Our target is an archaeal protein containing a Roadblock/LAMTOR2 domain. The site is a mostly helical surface with a loop alongside, and we approach it with a minibinder of 78 residues.

Here is the target: MEDDMMEGKLTLRDMLKKVLMDLNATGEVYASAIVSRNGLLMACEMPSDIDSRTFAAMTATMVGAAETAFSELKKGVAERVIVEGREAKIIAMGAGKKALLVTMSDPRANLGLILLEMEKASEKIRKLLGR

And here is the starting binder: SDEGIFKYLKHLQGMAQNVKDGIDDADEEEKQNMIAVGEVLQKVLAMMEKHLNLNDKNKKLVKKIQKLAKKLLKKLRS

Structure prediction before any mutation:
Amino acid sequence: MEDDMMEGKLTLRDMLKKVLMDLNATGEVYASAIVSRNGLLMACEMPSDIDSRTFAAMTATMVGAAETAFSELKKGVAERVIVEGREAKIIAMGAGKKALLVTMSDPRANLGLILLEMEKASEKIRKLLGR
Amino acid sequence: SDEGIFKYLKHLQGMAQNVKDGIDDADEEEKQNMIAVGEVLQKVLAMMEKHLNLNDKNKKLVKKIQKLAKKLLKKLRS
Repeated sequence: MEDDMMEGKLTLRDMLKKVLMDLNATGEVYASAIVSRNGLLMACEMPSDIDSRTFAAMTATMVGAAETAFSELKKGVAERVIVEGREAKIIAMGAGKKALLVTMSDPRANLGLILLEMEKASEKIRKLLGR
Repeated sequence: SDEGIFKYLKHLQGMAQNVKDGIDDADEEEKQNMIAVGEVLQKVLAMMEKHLNLNDKNKKLVKKIQKLAKKLLKKLRS
């Protein structure tokens, strides 16, 4: 096959996947996904035992509820959603107008570092998806 | 509040409408994503009906979204 031509071309999905791989390589999160605000999975890097499509759909409904709550309470725009359970920490934030970045991590993972790395990843995603 | 619930229901309606708009052109991978969206919508709407005090306007909107999601799921699974 034309390996040199393939090496010079990356699909948008491949580039989004690389952002998630780099995010997971920091060691603080074990699952990450880029999700449309309508609940469709755009890219993911997660263990095969997680139902990524259901996770994407649930993330969209969760963020929608949080954004509605902030609007109703007149507290401005929800910047991120942080959910902490006994077995996991889930964090979602915007990645441009049309997408969300969501991660799952160990409940004891370093929240400050996760948020810093997610902000970096979110900016890369925003640039890849356009203005 | 009734207005906050309405705004959230409009968001859920947008998710279902997005499936409707893309369903005829969807490949198999996209169809599986759309099925997951439809199923999650049904679960969330059922929970809202059970646990929230919905006014008449919001009850009608819940039923409308449920009906659309059910129709879309039938089409996706056929």

The target's helical surface runs from Arg53, past Ala57, Met58, Ala60, Thr61 and Gly64, to Thr68 and Glu72. Its loop spans Arg37 to Leu41. The binder meets these with its first two helices.

Each round alters the best design so far, which I call the template. Residues belong to the binder unless I assign them to the target. Nothing here has been assayed: the structures and all effects on binding are a model's predictions.

## Round 1: Lys7Val

We begin in helix 1, where Lys7 grazes target Thr68 and Ser71. As far as predicted binding goes, Lys7Val is neutral. Valine settles against target Thr68, apparently to little benefit, so we keep lysine.

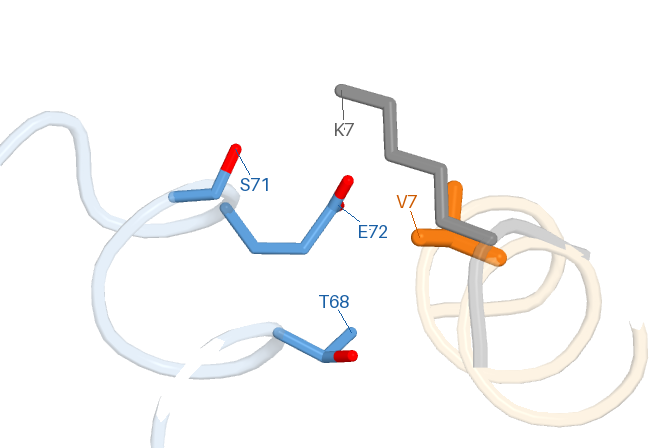
Lys7Val, with the old side chain in gray, the new in orange, and target Thr68, Ser71 and Glu72 in blue. Dashes in these pictures mark polar contacts in a single prediction; the text goes by what most predictions agree on, which may be fewer bonds.

## Round 2: Asn33Ser

In helix 2, Asn33 lies against target Arg53 and hydrogen-bonds to it. Asn33Ser greatly improves predicted binding and enters the template. Serine touches target Leu40 and Arg53 and hydrogen-bonds to the backbone of target Leu41. Met34 now reaches target Leu40 and Asn18 bonds to target Asn38, although His11 and Met15 lose target Ala60. The shorter side chain may let helix 2 sit better against the loop.

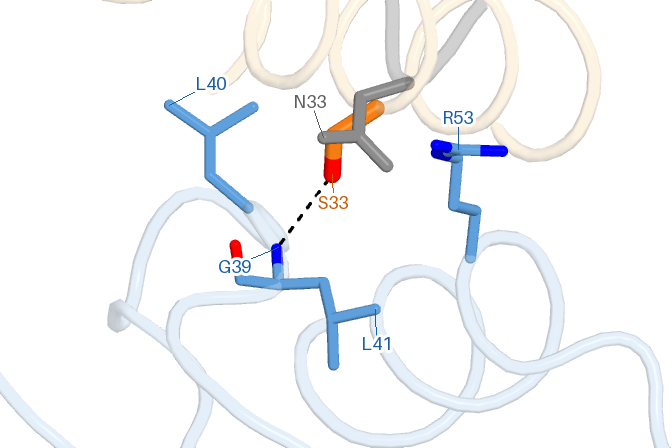
Asn33Ser beside target Gly39, Leu40, Leu41 and Arg53.

## Round 3: His11Phe and Lys43Met

His11 in helix 1 rests on target Gly64, while Lys43 in helix 2 has no lasting partner. Benchmarked against the template, this variant ranks higher for predicted binding, and we carry both changes forward. Phe11 covers target Ala60 and Gly64, and Met43 meets target Met58. Nonpolar side chains plausibly suit both patches, but we cannot divide the credit.

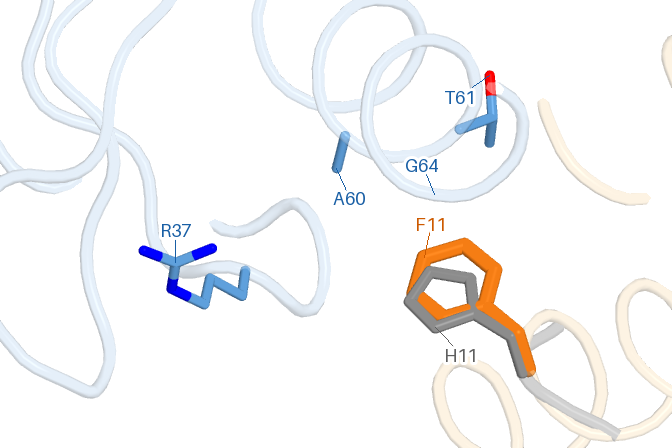
His11Phe beside target Arg37, Ala60, Thr61 and Gly64.

## Round 4: Ala36His

Ala36 in helix 2 sits against target Arg53. After Ala36His, modelled binding deteriorates, so alanine stays. Histidine keeps that contact and adds target Thr54. Touching more of the target need not help, and here the ring may be too bulky.

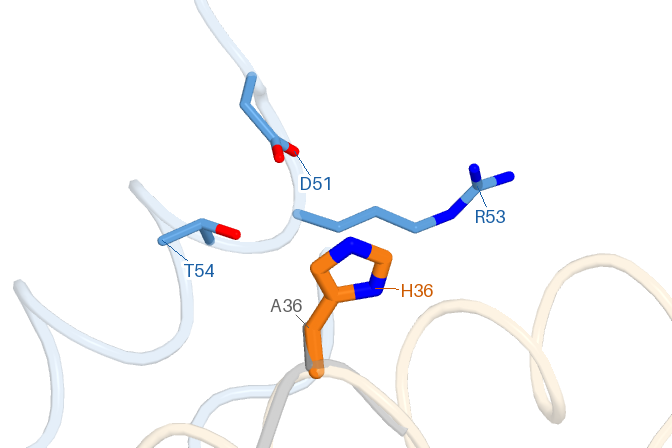
Ala36His near target Asp51, Arg53 and Thr54.

## Round 5: Val37Tyr

Next door, Val37 nestles against Gly39 in the target's loop. For predicted binding, Val37Tyr is strongly detrimental, and the template stands. Tyrosine contacts target Ala57 instead. A few contacts appear elsewhere, but Phe11 loses target Ala60 and Val44 loses target Thr61. I suspect the large ring cannot fit where valine does and shifts both helices.

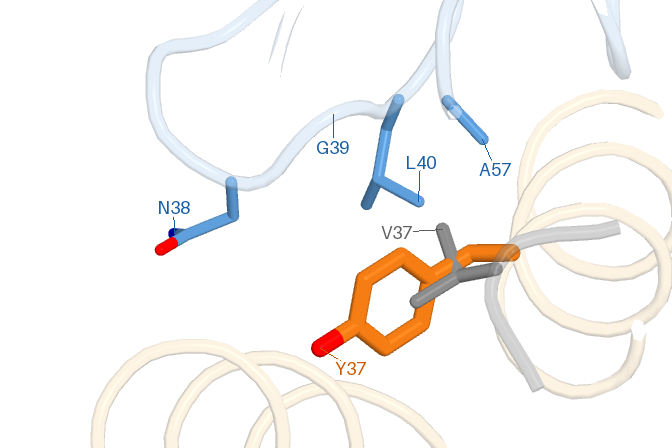
Val37Tyr with target Asn38, Gly39, Leu40 and Ala57.

## Round 6: Gln32Lys and Ser33Asn

Gln32 leans on target Arg53, while Ser33 touches target Leu40 and bonds to the backbone of target Leu41. Together the changes weaken predicted binding, and neither is kept. Asn33 retains the backbone bond and adds one to target Arg53, but leaves target Leu40. Lys32 puts a positive charge beside that arginine. Repulsion, crowding or both could be responsible.

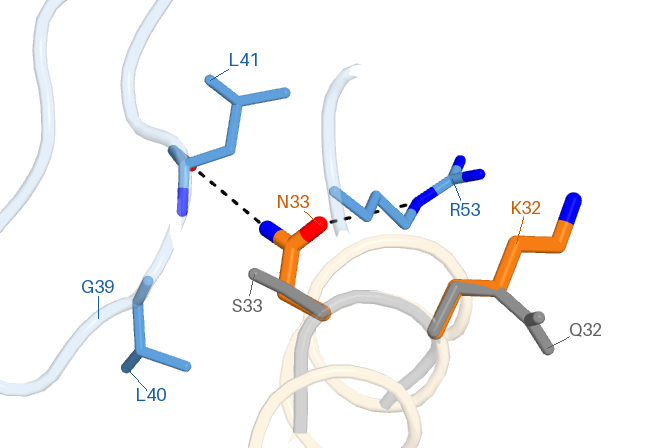
Ser33Asn and Gln32Lys near target Gly39, Leu40, Leu41 and Arg53.

## Round 7: Gly4Ala, Phe11His and Asn18Asp

Along helix 1, Gly4 skims target Thr68 and Glu72, Phe11 covers target Ala60 and Gly64, and Asn18 meets target Asn38. Against the template, the variant ranks lower for computed binding and is dropped. Ala4 touches target Glu72, His11 hydrogen-bonds to the backbone of target Ala60, and Asp18 bonds to target Asn38. These bonds may not repay the cost of taking polar groups out of water, though no change is isolated.

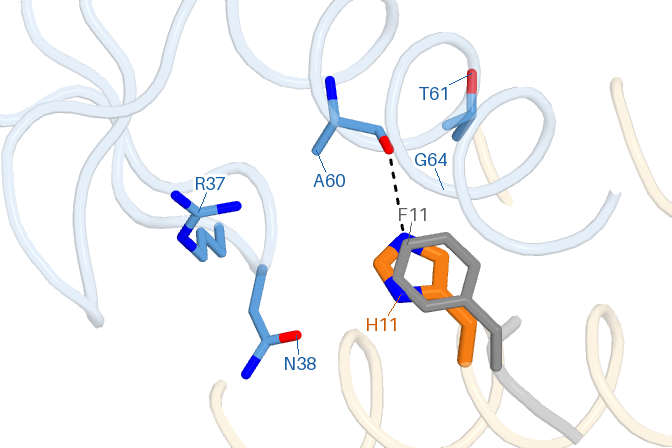
Phe11His among target Arg37, Asn38, Ala60, Thr61 and Gly64.

## Round 8: Phe11His, Ser33Asn and Arg77Tyr

Phe11 lies over target Ala60 and Gly64, Ser33 engages target Leu40 and Leu41, and Arg77 in helix 3 makes no stable contact. After these changes, predicted binding deteriorates sharply, so the template holds. His11 bonds to the backbone of target Ala60, Asn33 trades the loop for target Arg53, and Tyr77 stays out of contact. The two reversions at the interface are the likelier causes.

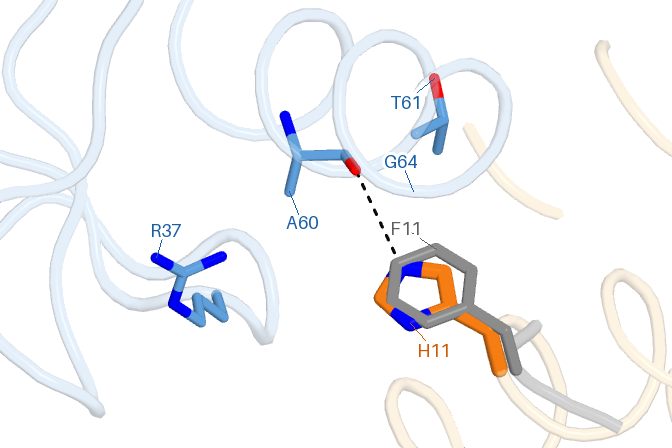
Phe11His with target Arg37, Ala60, Thr61 and Gly64.

## Round 9: Ser33Asn and Met43Lys

Ser33 holds the target loop at Leu40 and Leu41, and Met43 rests on target Met58. In terms of predicted binding, the pair is detrimental, and we leave it behind. Asn33 bonds to target Leu41 and Arg53 but loses target Leu40, while Lys43 finds no partner. Poorer nonpolar packing at either position could explain this.

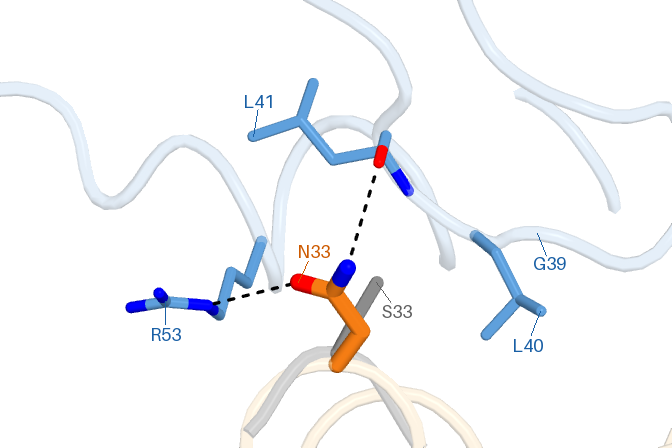
Ser33Asn beside target Gly39, Leu40, Leu41 and Arg53.

## Round 10: Lys7Ala and Leu12Phe

In this template, Lys7 forms a salt bridge with target Glu72, and Leu12 touches target Thr61. The two changes weaken modelled binding and are discarded. Ala7 cannot form the bridge. Phe12 still meets target Thr61, but Val44 no longer does, and Ser1 loses its hydrogen bond to target Glu72. The cause might be the missing charge or the added bulk.

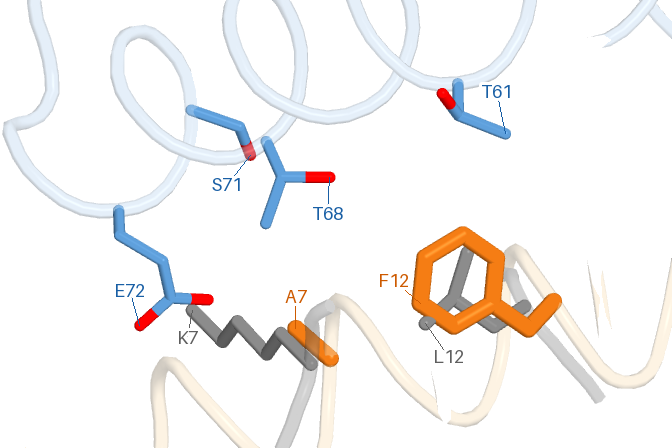
Lys7Ala and Leu12Phe with target Thr61, Thr68, Ser71 and Glu72.

## Round 11: Glu3Gln, Glu29Asp and Glu30Met

Glu3 in helix 1 brushes target Glu72. In helix 2, Glu29 forms a salt bridge with target Arg53, and Glu30 has no regular partner. Compared with the template, this variant ranks higher for predicted binding, so all three changes go forward.

Gln3 remains marginal, Asp29 keeps the bridge, and Met30 reaches target Leu40. That hydrophobic contact is an appealing explanation, but less negative charge near target Glu72 or the shorter acid could also contribute.

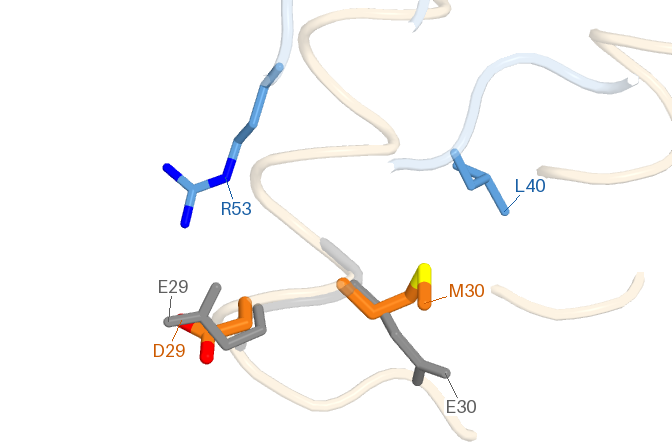
Glu29Asp and Glu30Met near target Leu40 and Arg53.

## Round 12: Lys7Gln and Ala69Val

Lys7 now only grazes target Thr68, Ser71 and Glu72, and Ala69 in helix 3 is outside the interface. After both changes, computed binding remains comparable, and the template is unchanged. Leu12 gains contact with target Thr61, but Gln7 and Val69 are as peripheral as the residues they replace, which probably explains the tie.

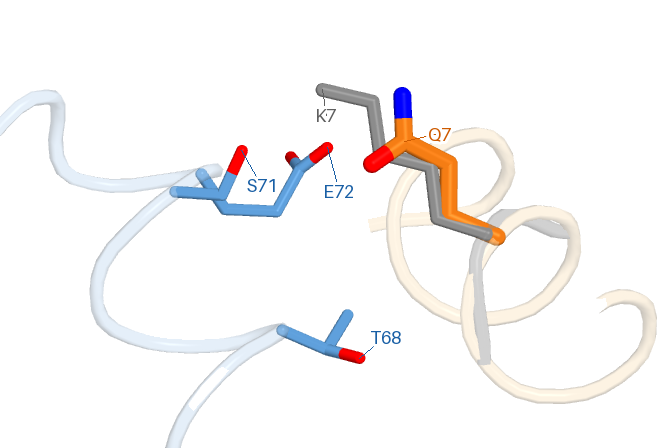
Lys7Gln beside target Thr68, Ser71 and Glu72.

## Round 13: Met15Leu

Met15 in helix 1 spans target Asn38 and Thr61, linking the loop to the helical surface. As far as predicted binding goes, Met15Leu is detrimental, so methionine stays. Leucine keeps target Asn38 but loses target Thr61, which Phe11 now touches. Both side chains are hydrophobic, so methionine's reach and flexibility seem to be what matter.

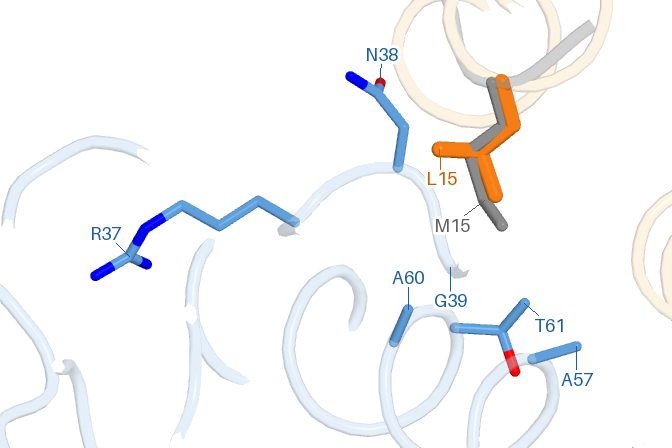
Met15Leu among target Asn38, Gly39, Ala57, Ala60 and Thr61.

## Round 14: Lys7Gln

We return to Lys7 and its glancing contacts with target Thr68, Ser71 and Glu72. Alone, Lys7Gln has essentially no effect on predicted binding and is not adopted. Glutamine just brushes target Thr68, which suggests that a positive charge is dispensable here.

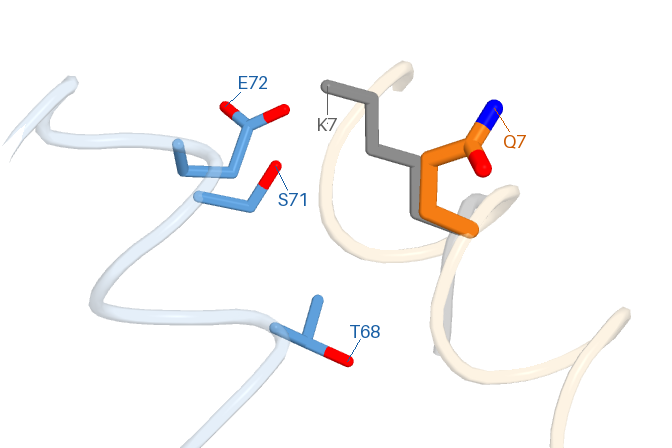
Lys7Gln with target Thr68, Ser71 and Glu72.

## Round 15: Ser33Glu

Ser33 bonds to the backbone of target Leu41 and touches target Arg53. Benchmarked against the template, Ser33Glu ranks far lower for predicted binding, and we keep serine. Glutamate touches both residues, but loses the hydrogen bond and forms no salt bridge with the arginine. A long, charged side chain probably fits poorly in this space.

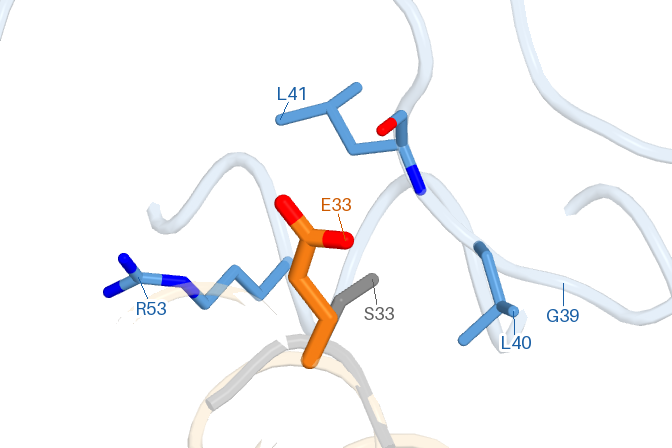
Ser33Glu beside target Gly39, Leu40, Leu41 and Arg53.

## Round 16: Met15Leu, Asn18Leu and Met43Leu

Met15 touches target Asn38 and Thr61, Asn18 also meets target Asn38, and Met43 lies on target Met58. With leucine at all three, modelled binding deteriorates greatly, and the template stands. Leu18 gains target Leu40, but Leu15 loses target Thr61, Leu43 loses target Met58, and Phe11 slips off target Ala60. Met15Leu is already unfavorable alone, and the other changes may deepen the loss.

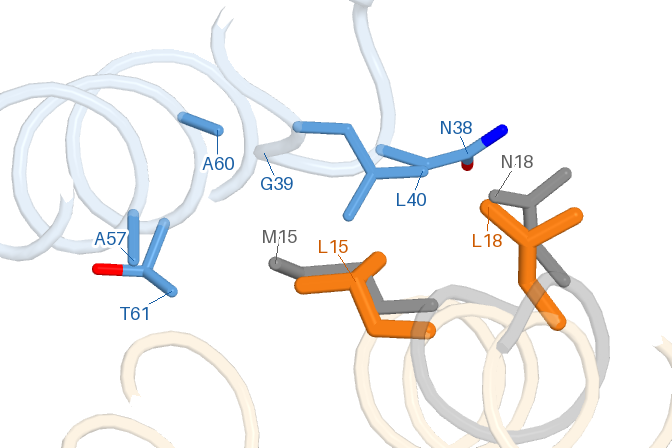
Met15Leu and Asn18Leu near target Asn38, Leu40, Ala60 and Thr61.

## Round 17: Ser33Glu and Met34Phe

Ser33 engages target Leu41 and Arg53, while Met34 scarcely reaches target Leu40. For predicted binding, this pair is strongly detrimental, and neither change survives. Phe34 rests against target Leu40, and this time Glu33 keeps the backbone bond to target Leu41. So glutamate's size or charge seems a better explanation than loss of that bond.

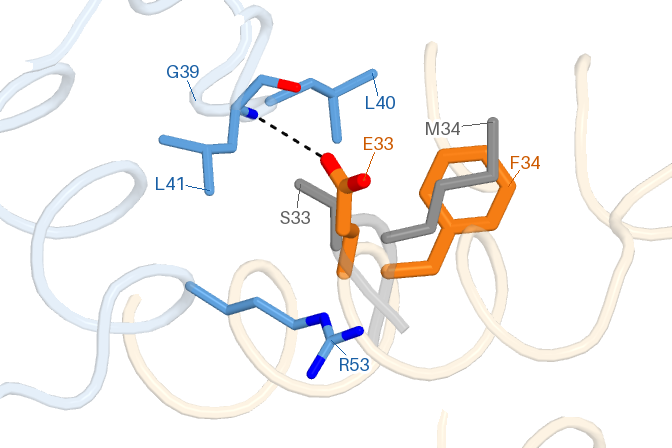
Ser33Glu and Met34Phe with target Gly39, Leu40, Leu41 and Arg53.

## Round 18: Asp29Glu and Ser33Asn

Asp29 pairs with target Arg53, and Ser33 touches that arginine while bonding to target Leu41. The changes weaken predicted binding and are set aside. Glu29 pairs with target Arg13 instead, and Asn33 bonds to both target Leu41 and Arg53. Asparagine's bulk may again outweigh its extra bond, though the relocated salt bridge could matter too.

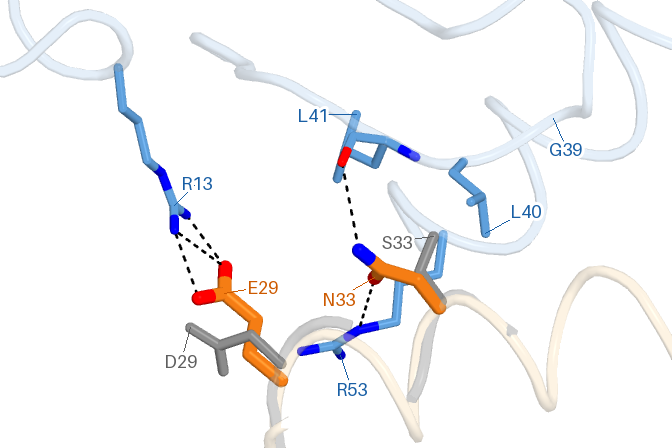
Ser33Asn and Asp29Glu near target Arg13, Leu40, Leu41 and Arg53.

## What this target asks of a binder

Our best design is the template from round 11, carrying Glu3Gln, His11Phe, Glu29Asp, Glu30Met, Asn33Ser and Lys43Met. It ranks far above the start for predicted binding, and its interface is modelled with confidence.

Here is its sequence: SDQGIFKYLKFLQGMAQNVKDGIDDADEDMKQSMIAVGEVLQMVLAMMEKHLNLNDKNKKLVKKIQKLAKKLLKKLRS

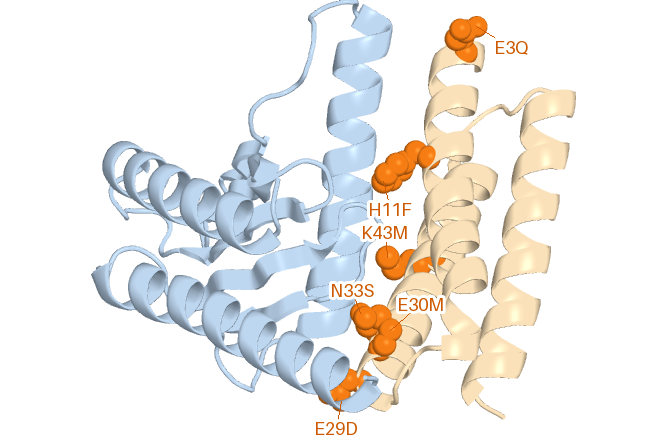
The final complex, with the target in pale blue, the binder in pale orange, and side chains that differ from the start as orange spheres.

So what should you take away? Most clearly, the predictions favor a small serine at position 33, hydrogen-bonded to the backbone of target Leu41. Asparagine and glutamate can make that bond too, yet every variant introducing them fares worse, so fit appears decisive. Nearby, compact Ala36 and Val37 are preferred to the rings tried against target Arg53 and Gly39.

The predictions also favor nonpolar side chains with reach. Met15, spanning target Asn38 and Thr61, has support from a single change. Phe11 over target Ala60 and Gly64, Met43 on target Met58, and Met30 on target Leu40 have support only in combinations, as does Asp29 opposite target Arg53. Tyr8, Val40 and Val44 complete the packing on the target's helical surface but are never varied, while position 7 tolerates valine or glutamine.

On this computed evidence, avoid bulk at positions 33, 36 and 37, and avoid leucine at 15. Be cautious about positive charge beside target Arg53, and about trading nonpolar packing for an extra hydrogen bond.